Changing a nanobody against a YlxR domain-containing protein

The target was a YlxR domain-containing protein from Micrococcales: MSEAAPAGPVRMCVGCRGRDARSTLLRVVVIAREGSPSLVIDRARCLPGRGAWVHARVECVDLAVRRKAFGRALRATIGLDPAEVREQIVKLAVQEQLDTGAEGVGR

The starting nanobody, numbered sequentially along its chain: QVQLQESGGGLVQAGGSLRLSCAASGSNFIITNSGWYRQAPGKQRELVAVIADSYAKYADSVKGRFTISRDNAKNTVYLQMDSLRPEDTAVYYCNAPGVGSGGERYWGQGTQVTVSS

Folding the sequences together gives this model.
Amino acid sequence: MSEAAPAGPVRMCVGCRGRDARSTLLRVVVIAREGSPSLVIDRARCLPGRGAWVHARVECVDLAVRRKAFGRALRATIGLDPAEVREQIVKLAVQEQLDTGAEGVGR
Amino acid sequence: QVQLQESGGGLVQAGGSLRLSCAASGSNFIITNSGWYRQAPGKQRELVAVIADSYAKYADSVKGRFTISRDNAKNTVYLQMDSLRPEDTAVYYCNAPGVGSGGERYWGQGTQVTVSS
Repeated sequence: MSEAAPAGPVRMCVGCRGRDARSTLLRVVVIAREGSPSLVIDRARCLPGRGAWVHARVECVDLAVRRKAFGRALRATIGLDPAEVREQIVKLAVQEQLDTGAEGVGR
Repeated sequence: QVQLQESGGGLVQAGGSLRLSCAASGSNFIITNSGWYRQAPGKQRELVAVIADSYAKYADSVKGRFTISRDNAKNTVYLQMDSLRPEDTAVYYCNAPGVGSGGERYWGQGTQVTVSS
């Protein structure tokens, strides 16, 4: 007999469209910064408003950018600059490879 | 289907240089996050360098001697290897993640680098 699907909250990555546990995804929101809307990662999941979810992987953020998925998911009426979010995801992805490479690589 | 192909390996004397290339084939695949690894005979595969966009990090053993870079127009990642030493002898592999929810990484077949003293 197979187990049921995971019981915890599930969200769809706006980049790859894959479903995953909310705990494995980054929440991205729009905030006002210096009078302009800014796209930011909400690490603490405490910021108000509509959120979009994305894997912490470069391919997922690049797909989301190509598809204009952040603007669509966040109901933005003006184009959003994803550069800061992308930069943070790039660093997270590199750190993950370093962590994996330091342990268990070559198995 | 994605295929990664390493090239540029060969035999070189200590102190010499080589430039490795990793090219992706496949109609919709673009290398955006990749790394170089190496495996010497009888040893475990080890990380050499990683890059995403312009952000790069290196293993301590190669810092200052190796440089990883990308050429987006050619969909290619390079490893410039300078001041080569006999202990750099290994098969060099590149990898890159696949597209999709699983995030599985693909590996090339490898290119042999042999550094003679």

Nothing was measured in a lab, so every structure and outcome here is a computed prediction.

The first mutant changed A to T at position 52 in CDR2 and V to K at position 99 in CDR3. Given this pair, the model expected diminished binding. The binder's A52 had rested against target V90, while V99 had no consistent partner. The mutant could not be placed reliably on the target. A branched, polar threonine may have suited that nonpolar spot poorly, but the lysine could also have been responsible. The starting design remained the incumbent.

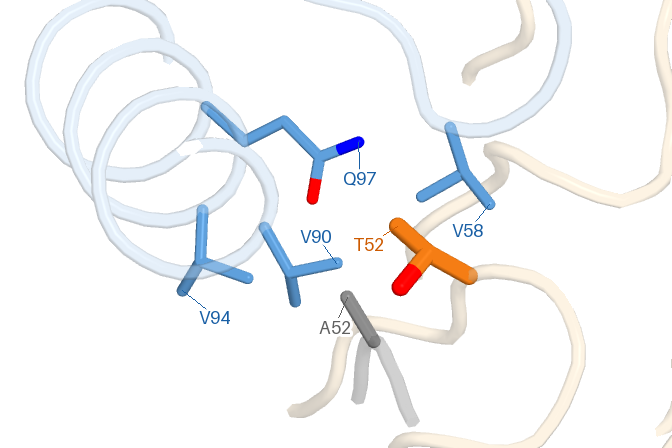
A to T at binder position 52, with the old side chain gray, the new one orange, and target V58, V90, V94 and Q97 blue. The close-ups each come from a single predicted structure, whose polar contacts are dashed; the text follows the consensus of the predictions, so the two can differ.

Predicted affinity after G to N at position 102 in CDR3 was essentially unchanged. The glycine had only grazed target R57, and the asparagine found no lasting contact. Binder N33 came away from target V58, and binder P97 from target E59, suggesting that neither contact was crucial in this pose. The change was not kept.

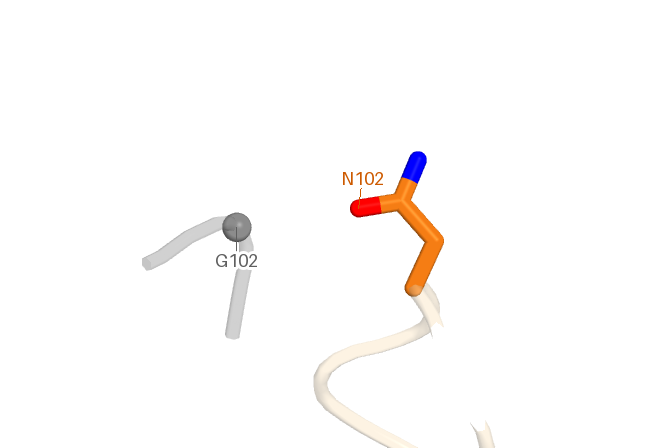
G to N at binder position 102, with the old binder overlaid on the new pose and no target residue near enough to draw.

With G to F at position 100 and G to P at position 102 installed, the nanobody was predicted to be a roughly equivalent binder. Its G100 had brushed target C16 and R57, but the phenylalanine found nowhere to settle its ring. The proline packed against target C16, replacing a faint contact with target R57, while binder N33 lost target V58. The added CDR3 bulk brought no net benefit, and the incumbent stayed.

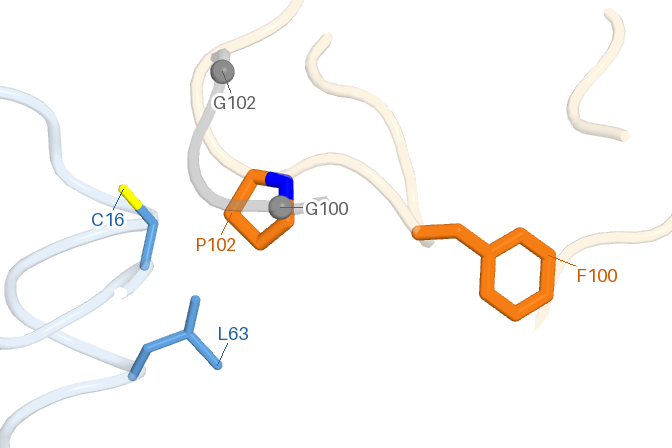
G to F at binder position 100 and G to P at 102 near target C16 and L63, with the old binder overlaid on the new pose.

Changing V to L at position 50 in CDR2 made the nanobody bind worse in the prediction. The valine had sat against V94, Q97 and L98 on one face of a target helix, and with leucine no dependable pose emerged. Both side chains are hydrophobic, so the likely problem was shape, with the longer leucine crowding the helix. Valine was retained.

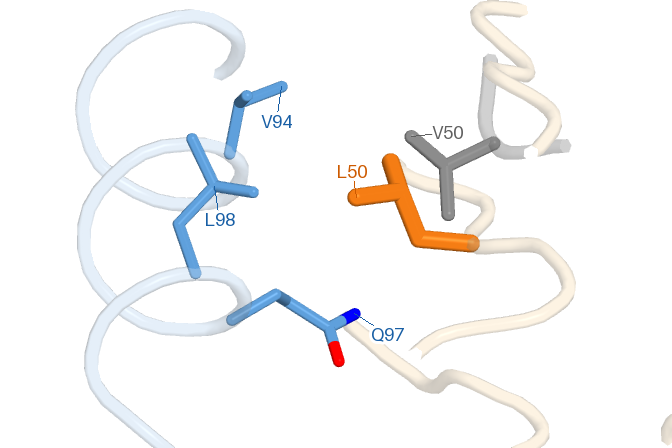
V to L at binder position 50, beside target V94, Q97 and L98.

Given G to R at position 98 in CDR3, the model expected binding to be about the same. The glycine had lain at the edge of target E59, so a salt bridge was conceivable, but the arginine formed no stable contact. A nearby opposite charge was apparently not enough, and the change was dropped.

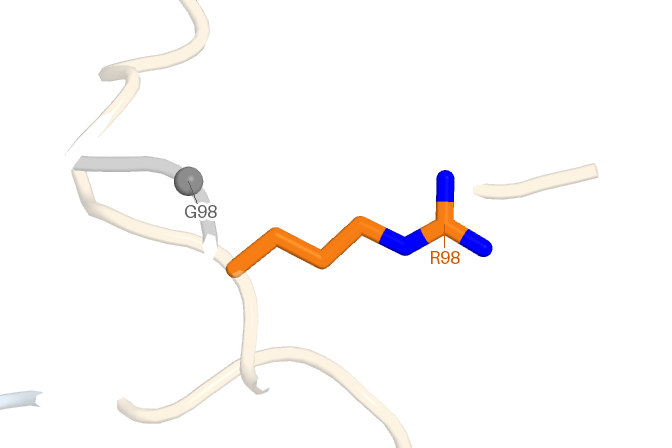
G to R at binder position 98, with no target residue near enough to draw.

Predicted affinity after S to A at position 34 in CDR1 was improved. Both residues only skimmed target Q97, so the direct contact did not explain the gain. The pose shifted, however: binder T32 now packed against target V58 and hydrogen-bonded to the backbone of target E59, and binder N33 bonded to the backbone of target V58. Removing the hydroxyl may have let CDR1 seat more closely. This mutant became the incumbent.

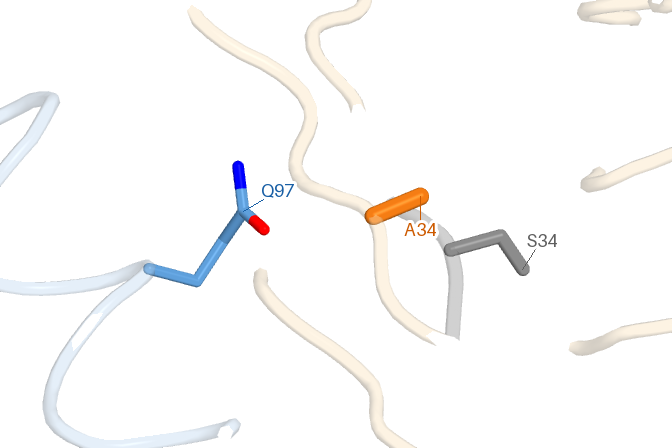
S to A at binder position 34, beside target Q97.

With R to K at position 105 in CDR3, the nanobody was modelled as an inferior binder. Although close to the like-charged target R57, the arginine had packed against target E96 and T100, formed a salt bridge with E96, and hydrogen-bonded to target Q97 and T100. Lysine kept the charge but gave no convincing pose. In this background, its single amine probably could not replace the broad bonding surface of a guanidinium group. Arginine stayed.

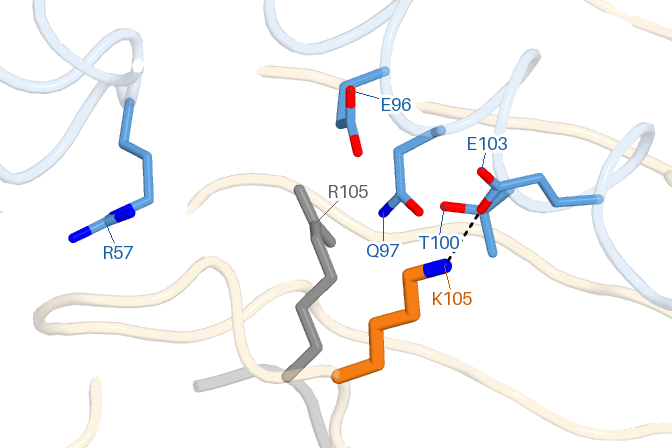
R to K at binder position 105, among target R57, E96, Q97, T100 and E103.

Changing A to H at position 52 together with P to T at position 97 made predicted binding worse. Binder A52 had packed against target V90, and binder P97 against target R57. The mutant's placement was uncertain. Histidine may have been too large, or losing proline may have loosened CDR3, but the two effects could not be separated. Neither change was carried forward.

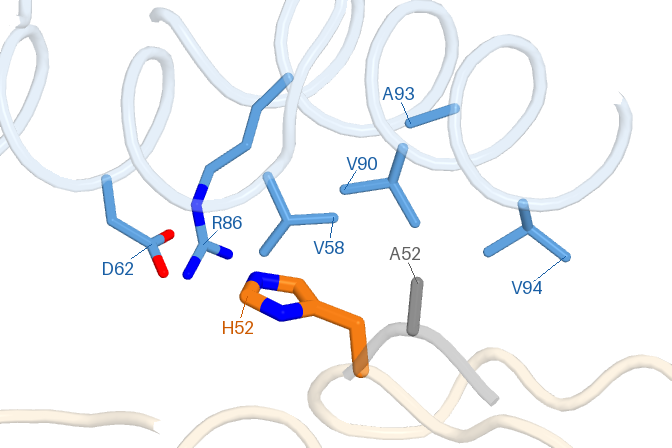
A to H at binder position 52, with target V58, D62, R86, V90, A93 and V94.

Given D to E at position 53 in CDR2, the model expected weaker binding. The aspartate had formed a salt bridge with target R86 and leaned on target V90. Glutamate, one carbon longer, lay against target V58 and V90 without that bridge, and the pose moved. The recently gained CDR1 contacts disappeared. Instead, binder T32 met target R57, binder N33 hydrogen-bonded to target Q97, and the backbone of binder G100 bonded to target D20. These apparently did not compensate, and the incumbent stood.

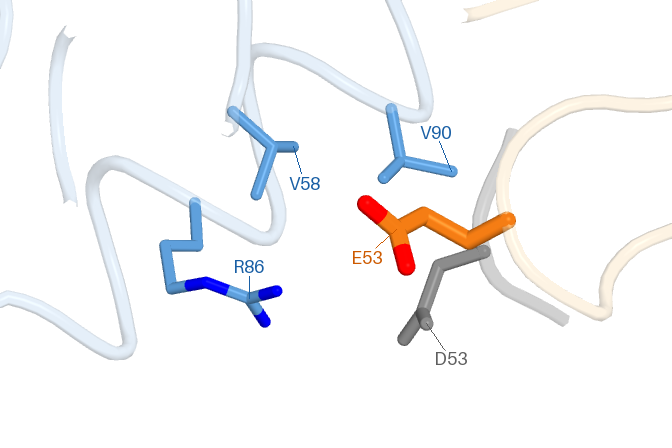
D to E at binder position 53, beside target V58, R86 and V90.

Predicted affinity after R to S at position 105 was sharply reduced. The model found no trustworthy arrangement for the complex. Serine is short and neutral, so it presumably gave up the arginine's links to target E96, Q97 and T100, with nothing elsewhere to replace them. The change was discarded.

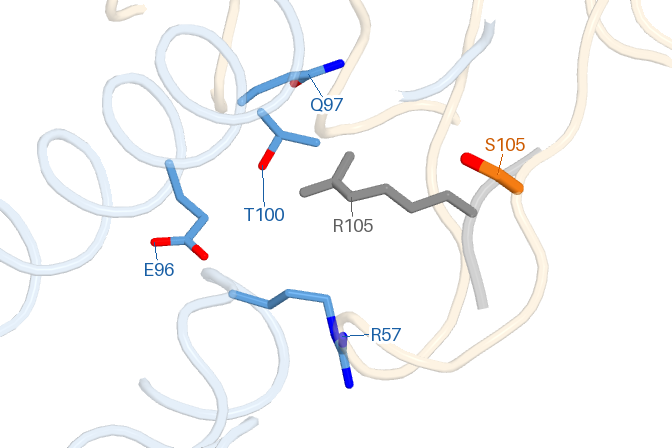
R to S at binder position 105, with target R57, E96, Q97 and T100.

With D to M at position 53 in place, the nanobody was predicted to be a poorer binder. Methionine could in principle cover target V90, but it cannot form a salt bridge with target R86, and no reliable pose resulted. Together with the glutamate result, this suggested that the position needed both negative charge and short reach. Aspartate was kept.

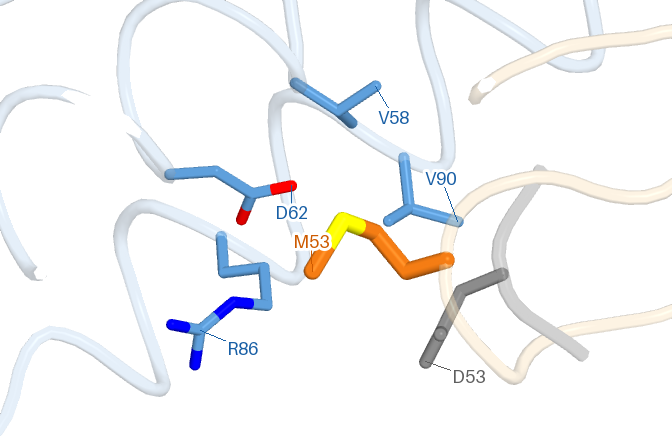
D to M at binder position 53, with target V58, D62, R86 and V90.

Changing S to G at position 101 and E to Q at position 104, both in CDR3, made the nanobody bind better in the model. Binder position 101 lost a glancing contact with target C16, and the new Q104 just reached target R57. Such marginal contacts did not explain the gain, and neither change could be credited alone. Both entered the new incumbent.

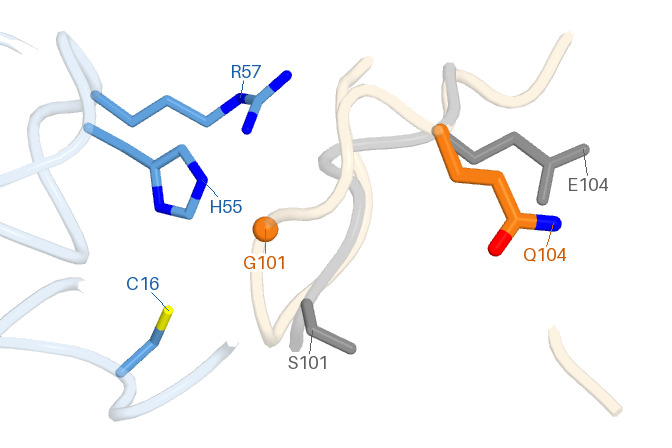
S to G at binder position 101 and E to Q at 104 near target C16, H55 and R57, with the old binder overlaid on the new pose.

Given Y to F at position 55 in CDR2 and G back to S at position 101, the model expected diminished binding. The tyrosine had spanned target V90, K91 and V94, whereas phenylalanine held only V94. The serine lightly touched target D20. Binder A52 and D53 also lost their packing against target V90, as did binder T32 against target V58. The tyrosine hydroxyl may have helped orient CDR2, though the restored serine could have shared the blame. The incumbent was retained.

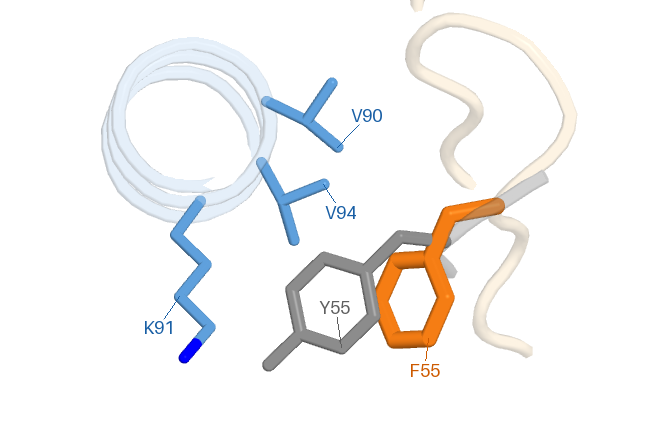
Y to F at binder position 55, beside target V90, K91 and V94.

Computed affinity after R to P at position 105 was greatly reduced. Proline offers neither charge nor hydrogen-bond donors to target E96, Q97 and T100, and its ring restricts the backbone. The mutant had no well-defined pose, plausibly another case of losing the arginine's contacts without compensation. It was set aside.

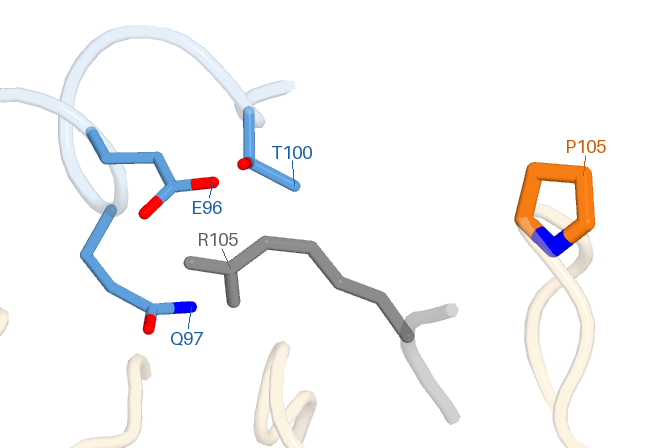
R to P at binder position 105 near target E96, Q97 and T100, with the mutant overlaid on the earlier design's pose.

With P to R at position 97 and R to E at position 105 installed, the nanobody was predicted to be a superior binder. The proline had simply packed against target R57. The new R97 packed against target R57 and E59 and formed a salt bridge with E59, despite the nearby positive charge. Binder E105 made no persistent contact, so the old arginine's network was gone. The pose shifted: in the framework, binder L47 took over target G101 from binder Y37, which also lost its bond to the backbone of target Q97. Binder V50 lost target L98. The new salt bridge may have made arginine at 105 dispensable, but neither change was tested alone. The pair became part of the incumbent.

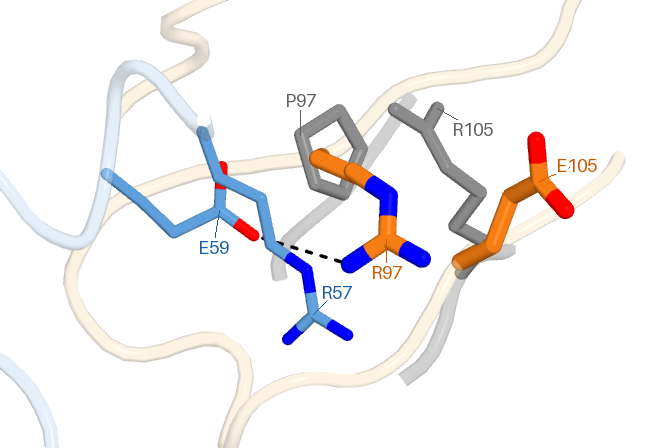
P to R at binder position 97 and R to E at 105, with target R57 and E59 and the old binder overlaid on the new pose.

Changing N to L at position 33 in CDR1 made predicted binding better. By this stage the asparagine had only fleeting contact with target V58, E59 and Q97. Leucine packed against A93, V94 and Q97 on the target helix, and the neighbouring binder T32 gained a hydrogen bond to target E59. A hydrophobic side chain probably suited this largely nonpolar patch better than an underused amide. The change was kept.

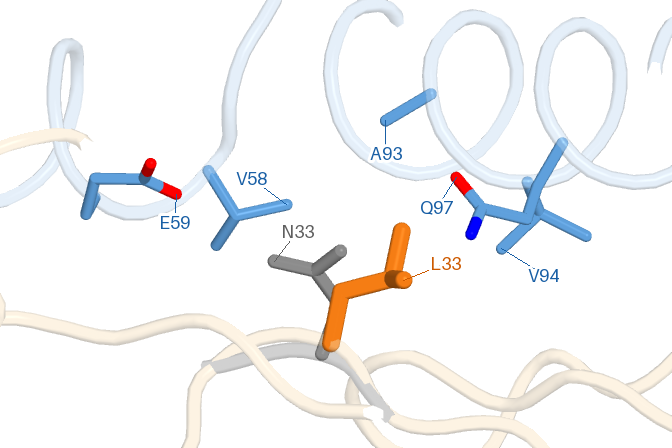
N to L at binder position 33, with target V58, E59, A93, V94 and Q97.

That mutant was the best overall, with a confidently modelled interface and far better predicted binding than the start. It carried N to L at 33, S to A at 34, P to R at 97, S to G at 101, E to Q at 104 and R to E at 105.

Its sequence was: QVQLQESGGGLVQAGGSLRLSCAASGSNFIITLAGWYRQAPGKQRELVAVIADSYAKYADSVKGRFTISRDNAKNTVYLQMDSLRPEDTAVYYCNARGVGGGGQEYWGQGTQVTVSS

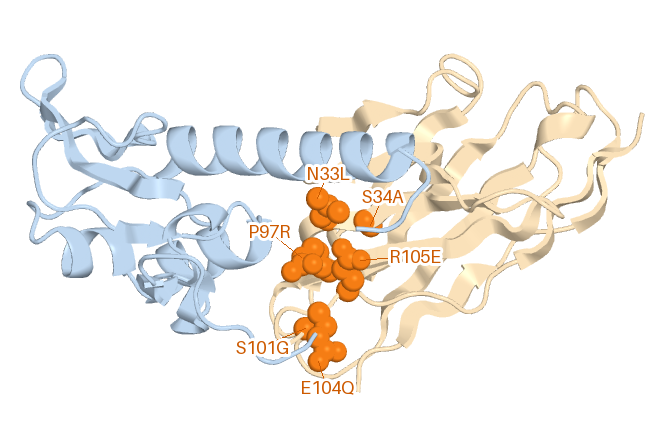
The whole final complex, with the target pale blue, the binder pale orange, and side chains that differ from the start as orange spheres.

The predictions favored a binder that covered the target helix from V90 to G101 with well-fitted nonpolar surface. Binder L33 lay against target A93, V94 and Q97, binder Y55 against target V90, K91 and V94, binder K57 against target V94 and L98, and binder L47 against target L98 and G101. Target Q97 was met by a compact valine at binder position 50 and hydrogen bonds from binder Y37 and N95. Alanine at binder position 34 seemed to help indirectly.

Around that core, they favored two salt bridges: a short aspartate at binder position 53 for target R86, and an arginine at binder position 97, introduced alongside glutamate at 105, for target E59. Binder T32 and V99 also packed around target E59, with threonine adding a hydrogen bond.

They disfavored leucine at binder position 50, glutamate or methionine at 53, and replacing the arginine at 105 on its own while it was engaging the target. Larger residues at 52 and phenylalanine at 55 also fared worse, although only in paired changes. Adding bulk at binder glycines 98, 100 and 102 brought no predicted gain.